Q: The target is a NirD/YgiW/YdeI family stress tolerance protein from Alcanivorax.

Target sequence: MKTLMAAALLILAASASADSDMLHSSADISAHTAAGTPVQLKGEILQSLGNDRYLLRDREGRIEIQLPGKLTAGQTLDPGTRLTISGEVEQTSTHPRVDAHKLHSLKSAINPASSTISY

Starting nanobody, numbered sequentially along the chain: QVQLVESGGGLVQAGGSLRLSCTASGYTLSSHSVAWYRQAPGKERELVAAITIRGRTNYADSVKGRFTISRDNTKNTVSLQMDSLKPEDTAVYYCNAAKNDGDDFYSRPFWGQGTQVTVSS

A: The structures here are computed models, so every effect on binding is a prediction rather than a measurement.

Q: What is the net effect on binding of p.Pro109Glu, in the binder's CDR3?

A: No net effect is predicted. Neither version settles into a reliable position on the target, so there are no contacts to compare. The starting design stays.

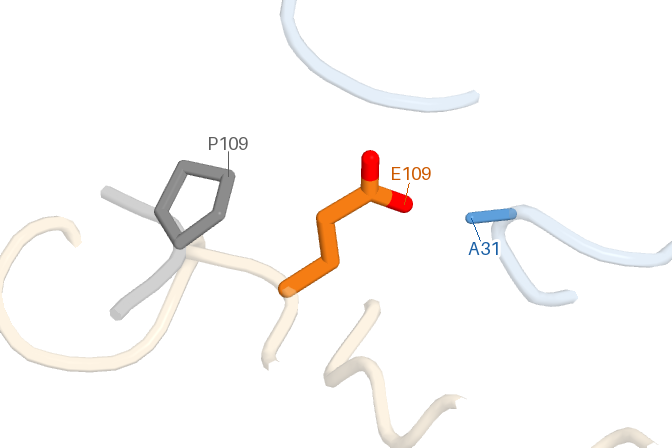
The p.Pro109Glu swap near target Ala31, with the old side chain gray, the new one orange and target residues blue. These views use one predicted model apiece and draw its polar contacts as dashes; only those that persist from model to model count as bonds in the text.

Q: Is binding better after p.Ser33Gly, in CDR1?

A: Not better; it is predicted to be about unchanged. The binder's placement is uncertain with or without the serine hydroxyl, so this says little about the position. The swap is dropped.

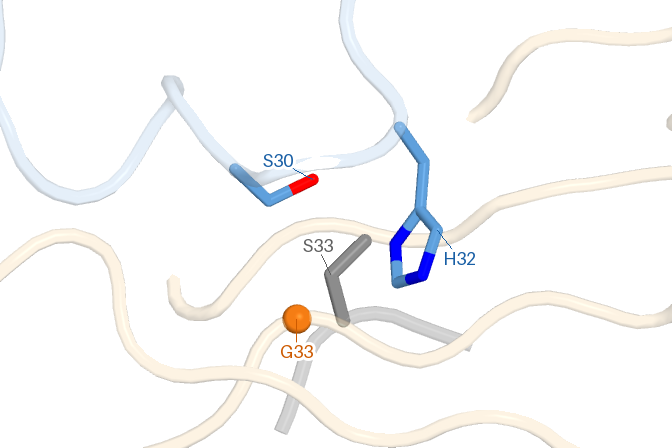
The p.Ser33Gly swap with target Ser30 and His32.

Q: Is binding gained or reduced with p.Val34Leu in CDR1, plus p.Thr52Ser, p.Arg54Thr and p.Arg56Asn in CDR2?

A: Neither, in the prediction. Two positive charges go, but no dependable interface appears, and the starting design stays.

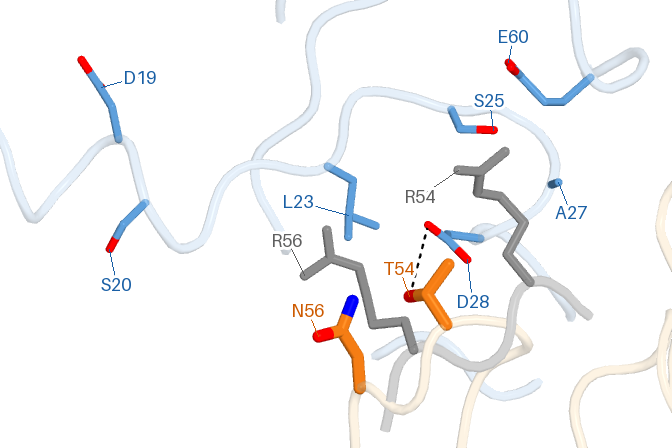
The p.Arg54Thr and p.Arg56Asn swaps with target residues including Leu23, Asp28 and Glu60.

Q: Does p.Ile53Thr, in CDR2, make this a better binder?

A: Yes, the model says it does. The binder now has a credible placement, with Thr53 grazing target Ala27. A smaller, more polar side chain may sit more easily beside that helix, though so light a contact hardly explains the gain. This becomes the best design so far.

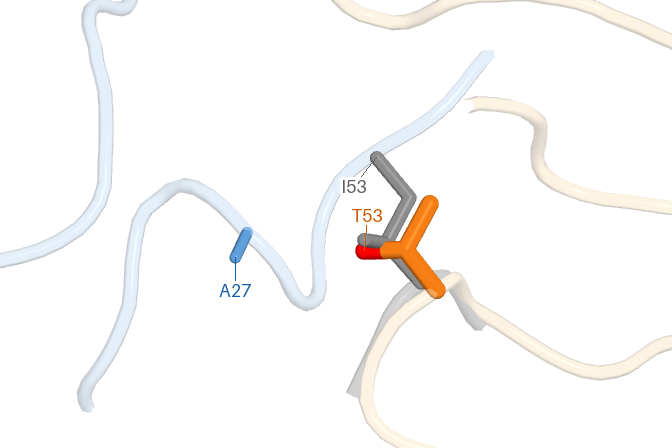
The p.Ile53Thr swap with target Ala27.

Q: What is the net effect of adding p.Val34Leu, p.Arg54Ser and, in CDR3, p.Asn100Ile and p.Tyr106Thr?

A: A large predicted loss, with no reliable placement left. Before the swaps, binder Arg54 forms salt bridges with target Asp28 and Glu60, hydrogen-bonds to Ser25 and rests on Ala27. Binder Asn100 bonds to the backbone of target Ala27 and Ile29, Tyr106 lies against target His95, and Val34 brushes target His32. With so much disturbed together, no one swap can be blamed, and none is kept.

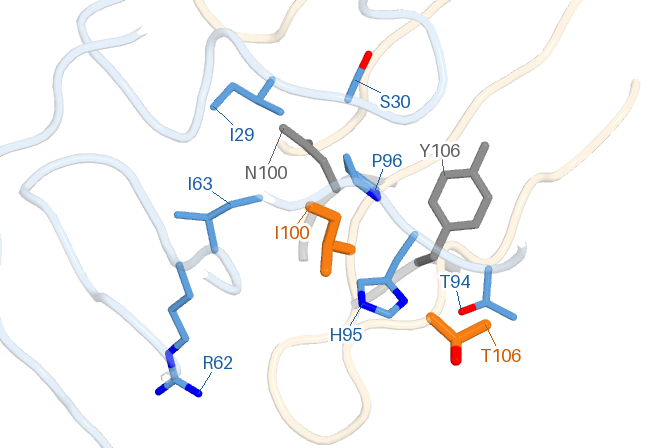
The p.Asn100Ile and p.Tyr106Thr swaps with target residues including Ile29, Ser30 and His95.

Q: Is binding better after p.Val34Leu and p.Asn100Ile, combined with p.Gly102Tyr and p.Ser107Arg in CDR3?

A: Better, yes, as modeled. Where binder Gly102 only skims target Arg62, Tyr102 lies against Leu55, Arg62 and Glu64 on the target's strands and makes a backbone-to-backbone hydrogen bond with Arg62. Binder Ile100 gives up the asparagine's hydrogen bonds and leans on target Ala27. Leu34 still just brushes target His32, and position 107 has no lasting contact either way.

Elsewhere, binder Ala98 meets target His32 and Asp101 bonds to the target's Arg62 backbone, while Arg54 stops packing against target Glu60. The broad aromatic contact is a plausible source of the gain, but it isn't isolated. All four swaps carry forward.

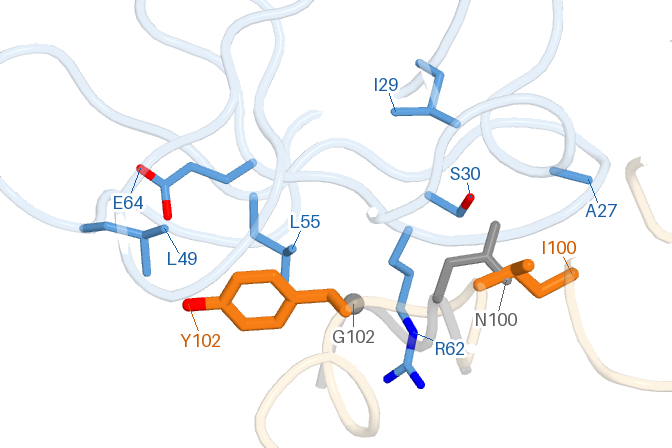
The p.Asn100Ile and p.Gly102Tyr swaps with target residues including Ala27, Leu55, Arg62 and Glu64.

Q: Is binding gained or reduced with p.Thr52Ala, p.Arg54Ser and p.Arg56Tyr, all in CDR2?

A: Gained, by prediction. Binder Ala52 loses the threonine's hydrogen bond to target Asp28 but stays against it. Ser54 gives up the arginine's salt bridge and its contacts with target Ser25 and Ala27, and instead hydrogen-bonds to Asp28 through both backbone and side chain. Tyr56 keeps the contact with target Leu23 but not Asp28.

Short hydrogen bonds can apparently stand in for a salt bridge here, and a ring is a reasonable partner for leucine. The three swaps share the credit and are all kept.

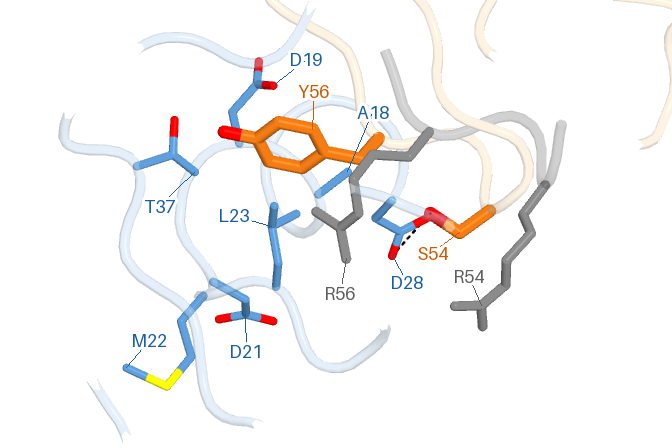
The p.Arg56Tyr and p.Arg54Ser swaps with target residues including Asp21, Leu23 and Asp28.

Q: Do p.Ala52Thr, p.Ser54Arg, p.Ile100Asn and p.Tyr102Gly make this a better binder?

A: No, a far worse one is predicted, and its position becomes uncertain. These reversions alter the contacts with target Asp28 and Ala27 and remove the ring lying across Leu55, Arg62 and Glu64. Disturbing the helix and strand patches at once probably leaves too little support. The best design so far stands.

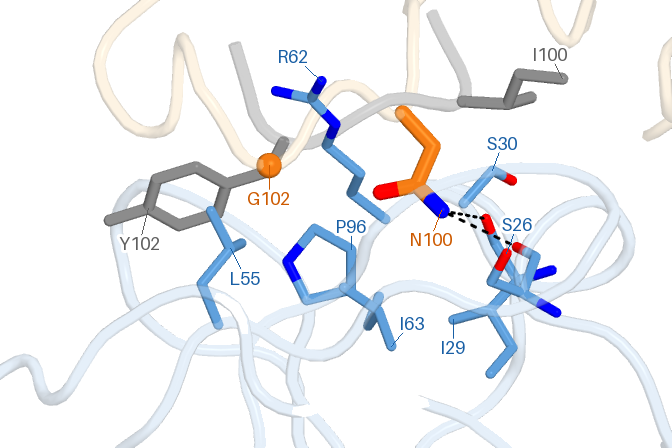
The p.Ile100Asn and p.Tyr102Gly swaps with target residues including Ile29, Leu55 and Arg62.

Q: What is the net effect of p.Ser33Ala with p.Phe105Val and p.Tyr106Asn?

A: A large net loss in predicted binding. Binder Ser33 hydrogen-bonds to Ser30 and His32 in a target loop, whereas alanine hardly reaches them. Binder Phe105 rests on target Ile63, His95 and Pro96, and the shorter valine holds none of these. Position 106 has no stable contact before or after.

The binder shifts. Its framework Tyr37 and CDR3 Asn96 pick up target His32, but Ala98 leaves that residue, and Asp101 and Tyr102 lose their bonds to the target's Arg62 backbone. Either the missing hydroxyl or the missing Phe105 ring could be responsible. The variant is set aside.

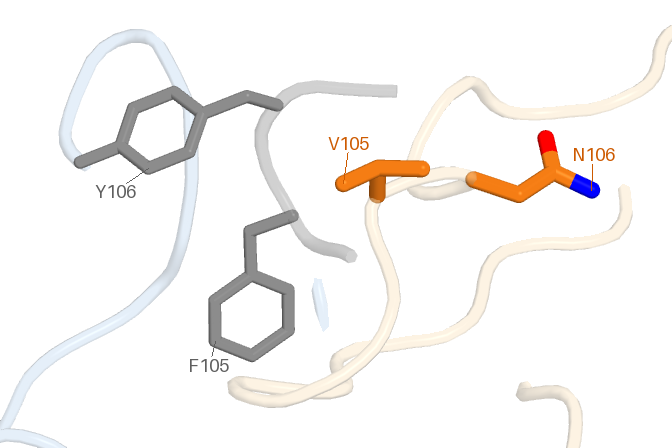
The p.Phe105Val and p.Tyr106Asn swaps, with the old binder laid onto the new pose and no target residue close enough to draw.

Q: Is binding better after p.Ser33Gly, now on the best design so far?

A: No, it is predicted to be much worse. Glycine cannot make the serine's side-chain hydrogen bonds to target Ser30 and His32, and the binder moves. Its Thr53 and Ser54 gain bonds to the target's Ala27 backbone, but Ala98, Ile100 and Asp101 lose their contacts with target His32, Ala27 and the Arg62 backbone, respectively. The same swap looks neutral in the starting design, presumably because there is no settled interface to lose. Serine stays.

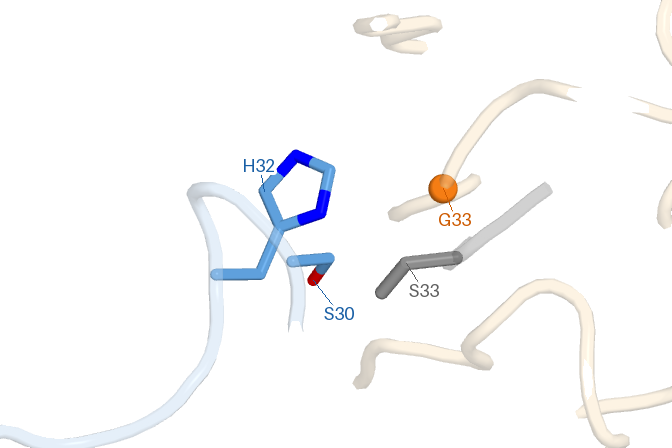
The p.Ser33Gly swap with target Ser30 and His32.

Q: Is binding gained or reduced with p.Asn58Asp, in CDR2?

A: Sharply reduced in the model, with no trustworthy placement. Binder Asn58 hydrogen-bonds to the backbone of target His32. Aspartate is nearly the same shape, but it is negatively charged and lacks the amide's hydrogen-bond donor, so either difference could spoil that contact. Asparagine stays.

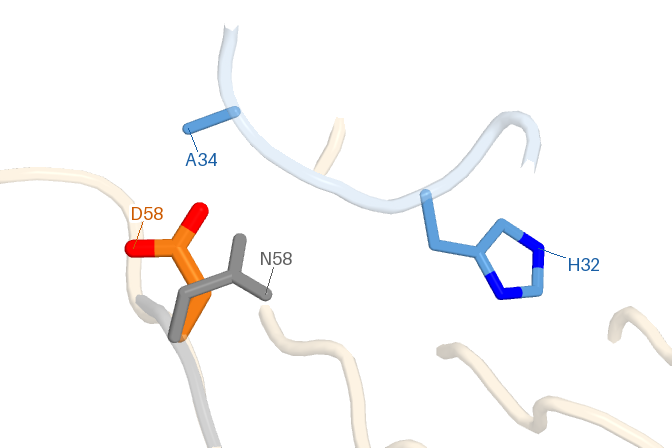
The p.Asn58Asp variant laid onto the earlier design's pose, with target His32 and Ala34.

Q: Do p.Ser33Tyr, p.Ala52Val and p.Tyr102Phe make this a better binder?

A: No, the prediction is far worse, and the binder has no clear seat on the target. Its positions 33 and 52 grow where small residues fit against target His32 and Asp28, so crowding is plausible. Position 102 keeps its ring but loses the hydroxyl. These effects can't be separated, and none of the swaps is kept.

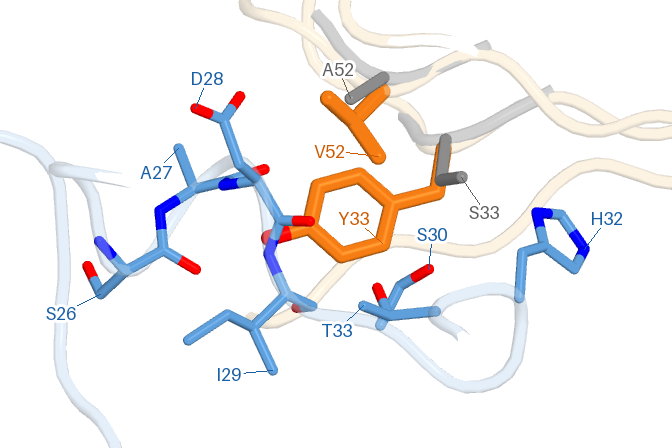
The p.Ser33Tyr and p.Ala52Val swaps laid onto the earlier design's pose, with target residues including Asp28, Ser30 and His32.

Q: What is the net effect of p.Ser33Ala alone?

A: A large predicted loss. Removing one oxygen reduces the hydrogen bonds with target Ser30 and His32 to faint contact. Binder Tyr37 gains a bond to His32, but Asp101 loses its bond to the target's Arg62 backbone. Small size evidently isn't enough, and the hydroxyl seems to matter. Serine stays, and the earlier loss involving this swap cannot be pinned on Phe105.

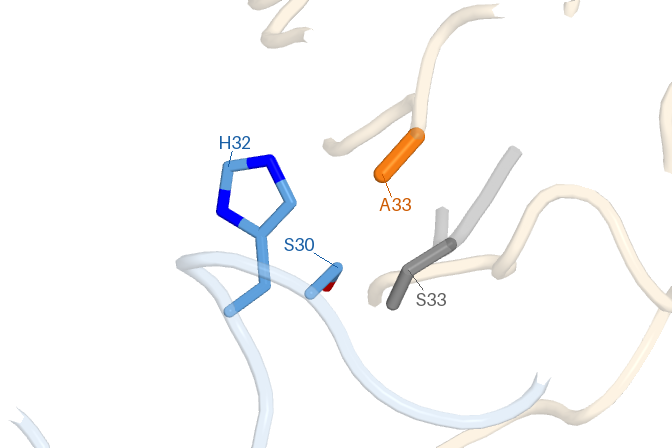
The p.Ser33Ala swap with target Ser30 and His32.

Q: Is binding better after p.Lys99Arg, in CDR3?

A: Better, yes, according to the model. Binder Lys99 grazes target Ser30, and arginine grazes both Ile29 and Ser30. The positive charge remains, on a longer, flatter group, but these slight contacts don't explain the gain. The swap joins the best design so far.

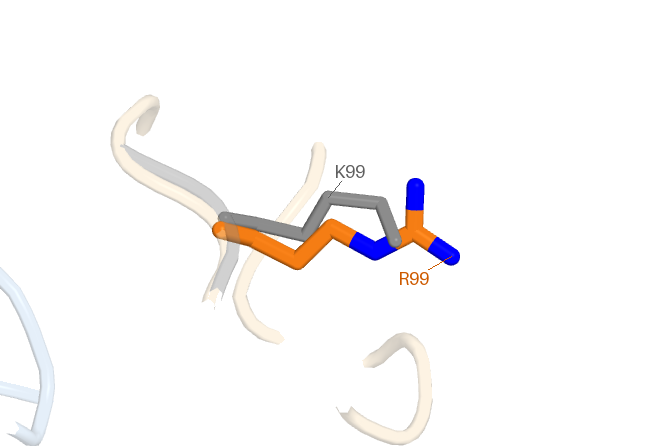
The p.Lys99Arg swap, with no target residue close enough to draw.

Q: Is binding gained or reduced with p.Ser33Tyr alone?

A: Greatly reduced, by prediction, and the placement is no longer reliable. Tyrosine has a hydroxyl too, but at the far end of a bulky ring, where it probably can't reproduce the serine's bonds to target Ser30 and His32. Together with glycine and alanine, this suggests that the site needs both small size and hydrogen bonding. Serine stays.

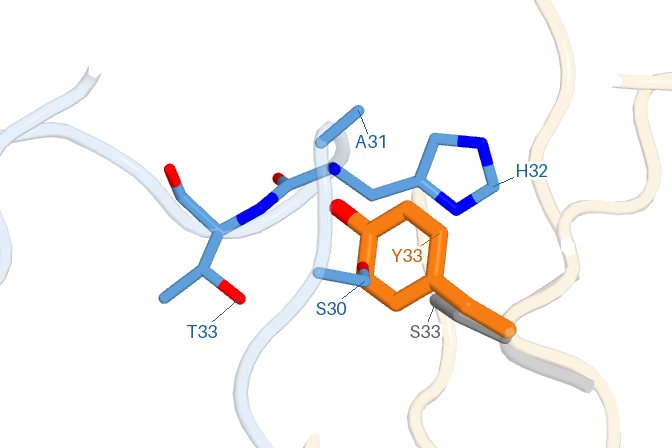
The p.Ser33Tyr variant laid onto the earlier design's pose, with target Ser30, Ala31, His32 and Thr33.

Q: Do p.Thr28Ser and p.Ser30Arg in CDR1, with p.Ala98Val in CDR3, make this a better binder?

A: No, a much worse one is expected. Binder positions 28 and 30 make no consistent contact before or after. Ala98 rests on target His32, and valine touches Ala31 as well, so more contact need not mean a better fit. Valine may crowd that loop, or the CDR1 swaps may act indirectly; the contacts don't decide it. The variant is dropped.

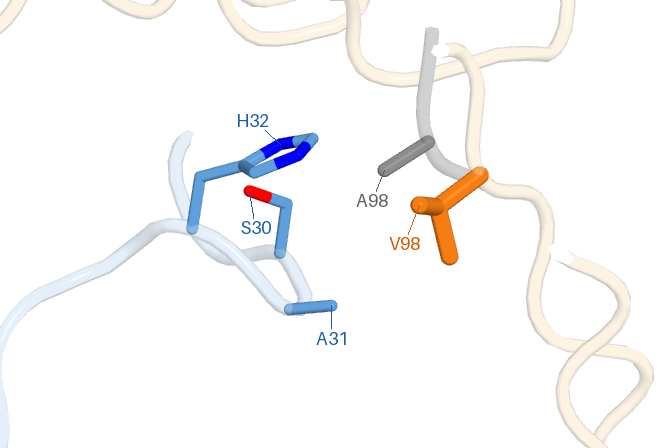
The p.Ala98Val swap with target Ser30, Ala31 and His32.

Q: Which design is best overall?

A: The one carrying p.Val34Leu, p.Thr52Ala, p.Ile53Thr, p.Arg54Ser, p.Arg56Tyr, p.Lys99Arg, p.Asn100Ile, p.Gly102Tyr and p.Ser107Arg. It is predicted to bind far better than the start, with moderate confidence in the modeled interface.

Its sequence: QVQLVESGGGLVQAGGSLRLSCTASGYTLSSHSLAWYRQAPGKERELVAAIATSGYTNYADSVKGRFTISRDNTKNTVSLQMDSLKPEDTAVYYCNAARIDYDDFYRRPFWGQGTQVTVSS

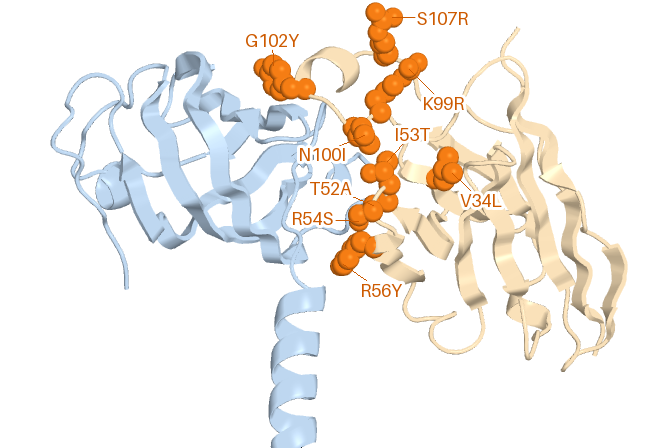
The whole final complex, with the target pale blue, the binder pale orange and side chains that differ from the start as orange spheres.

Q: What does this target want from a binder?

A: The predictions favor a close fit around target His32, supplied by binder Ser33, Ala35, Tyr37, Ala50, Asn96 and Ala98. The firmest preferences are for serine at 33, bonding to target Ser30 and His32, and asparagine over aspartate at 58. Arginine is also favored over lysine at 99, for unclear reasons.

Around the target's helix, they favor small binder residues, Ala52 and Ser54, at Asp28, with Ile100 on Ala27, Tyr56 on Asp21 and Leu23, and threonine over isoleucine at 53. On the strand side, binder Tyr102 covers target Leu55, Arg62 and Glu64, and Phe105 covers Ile63, His95 and Pro96, while Asp101 and Asp103 form salt bridges with target Arg62. Most of these residues are never varied alone, so their individual worth is less certain.

The predictions argue against removing the hydroxyl or adding a ring at binder position 33, against aspartate at 58 and, more tentatively, against enlarging Ala52 or Ala98 or stripping the rings from 102 and 105.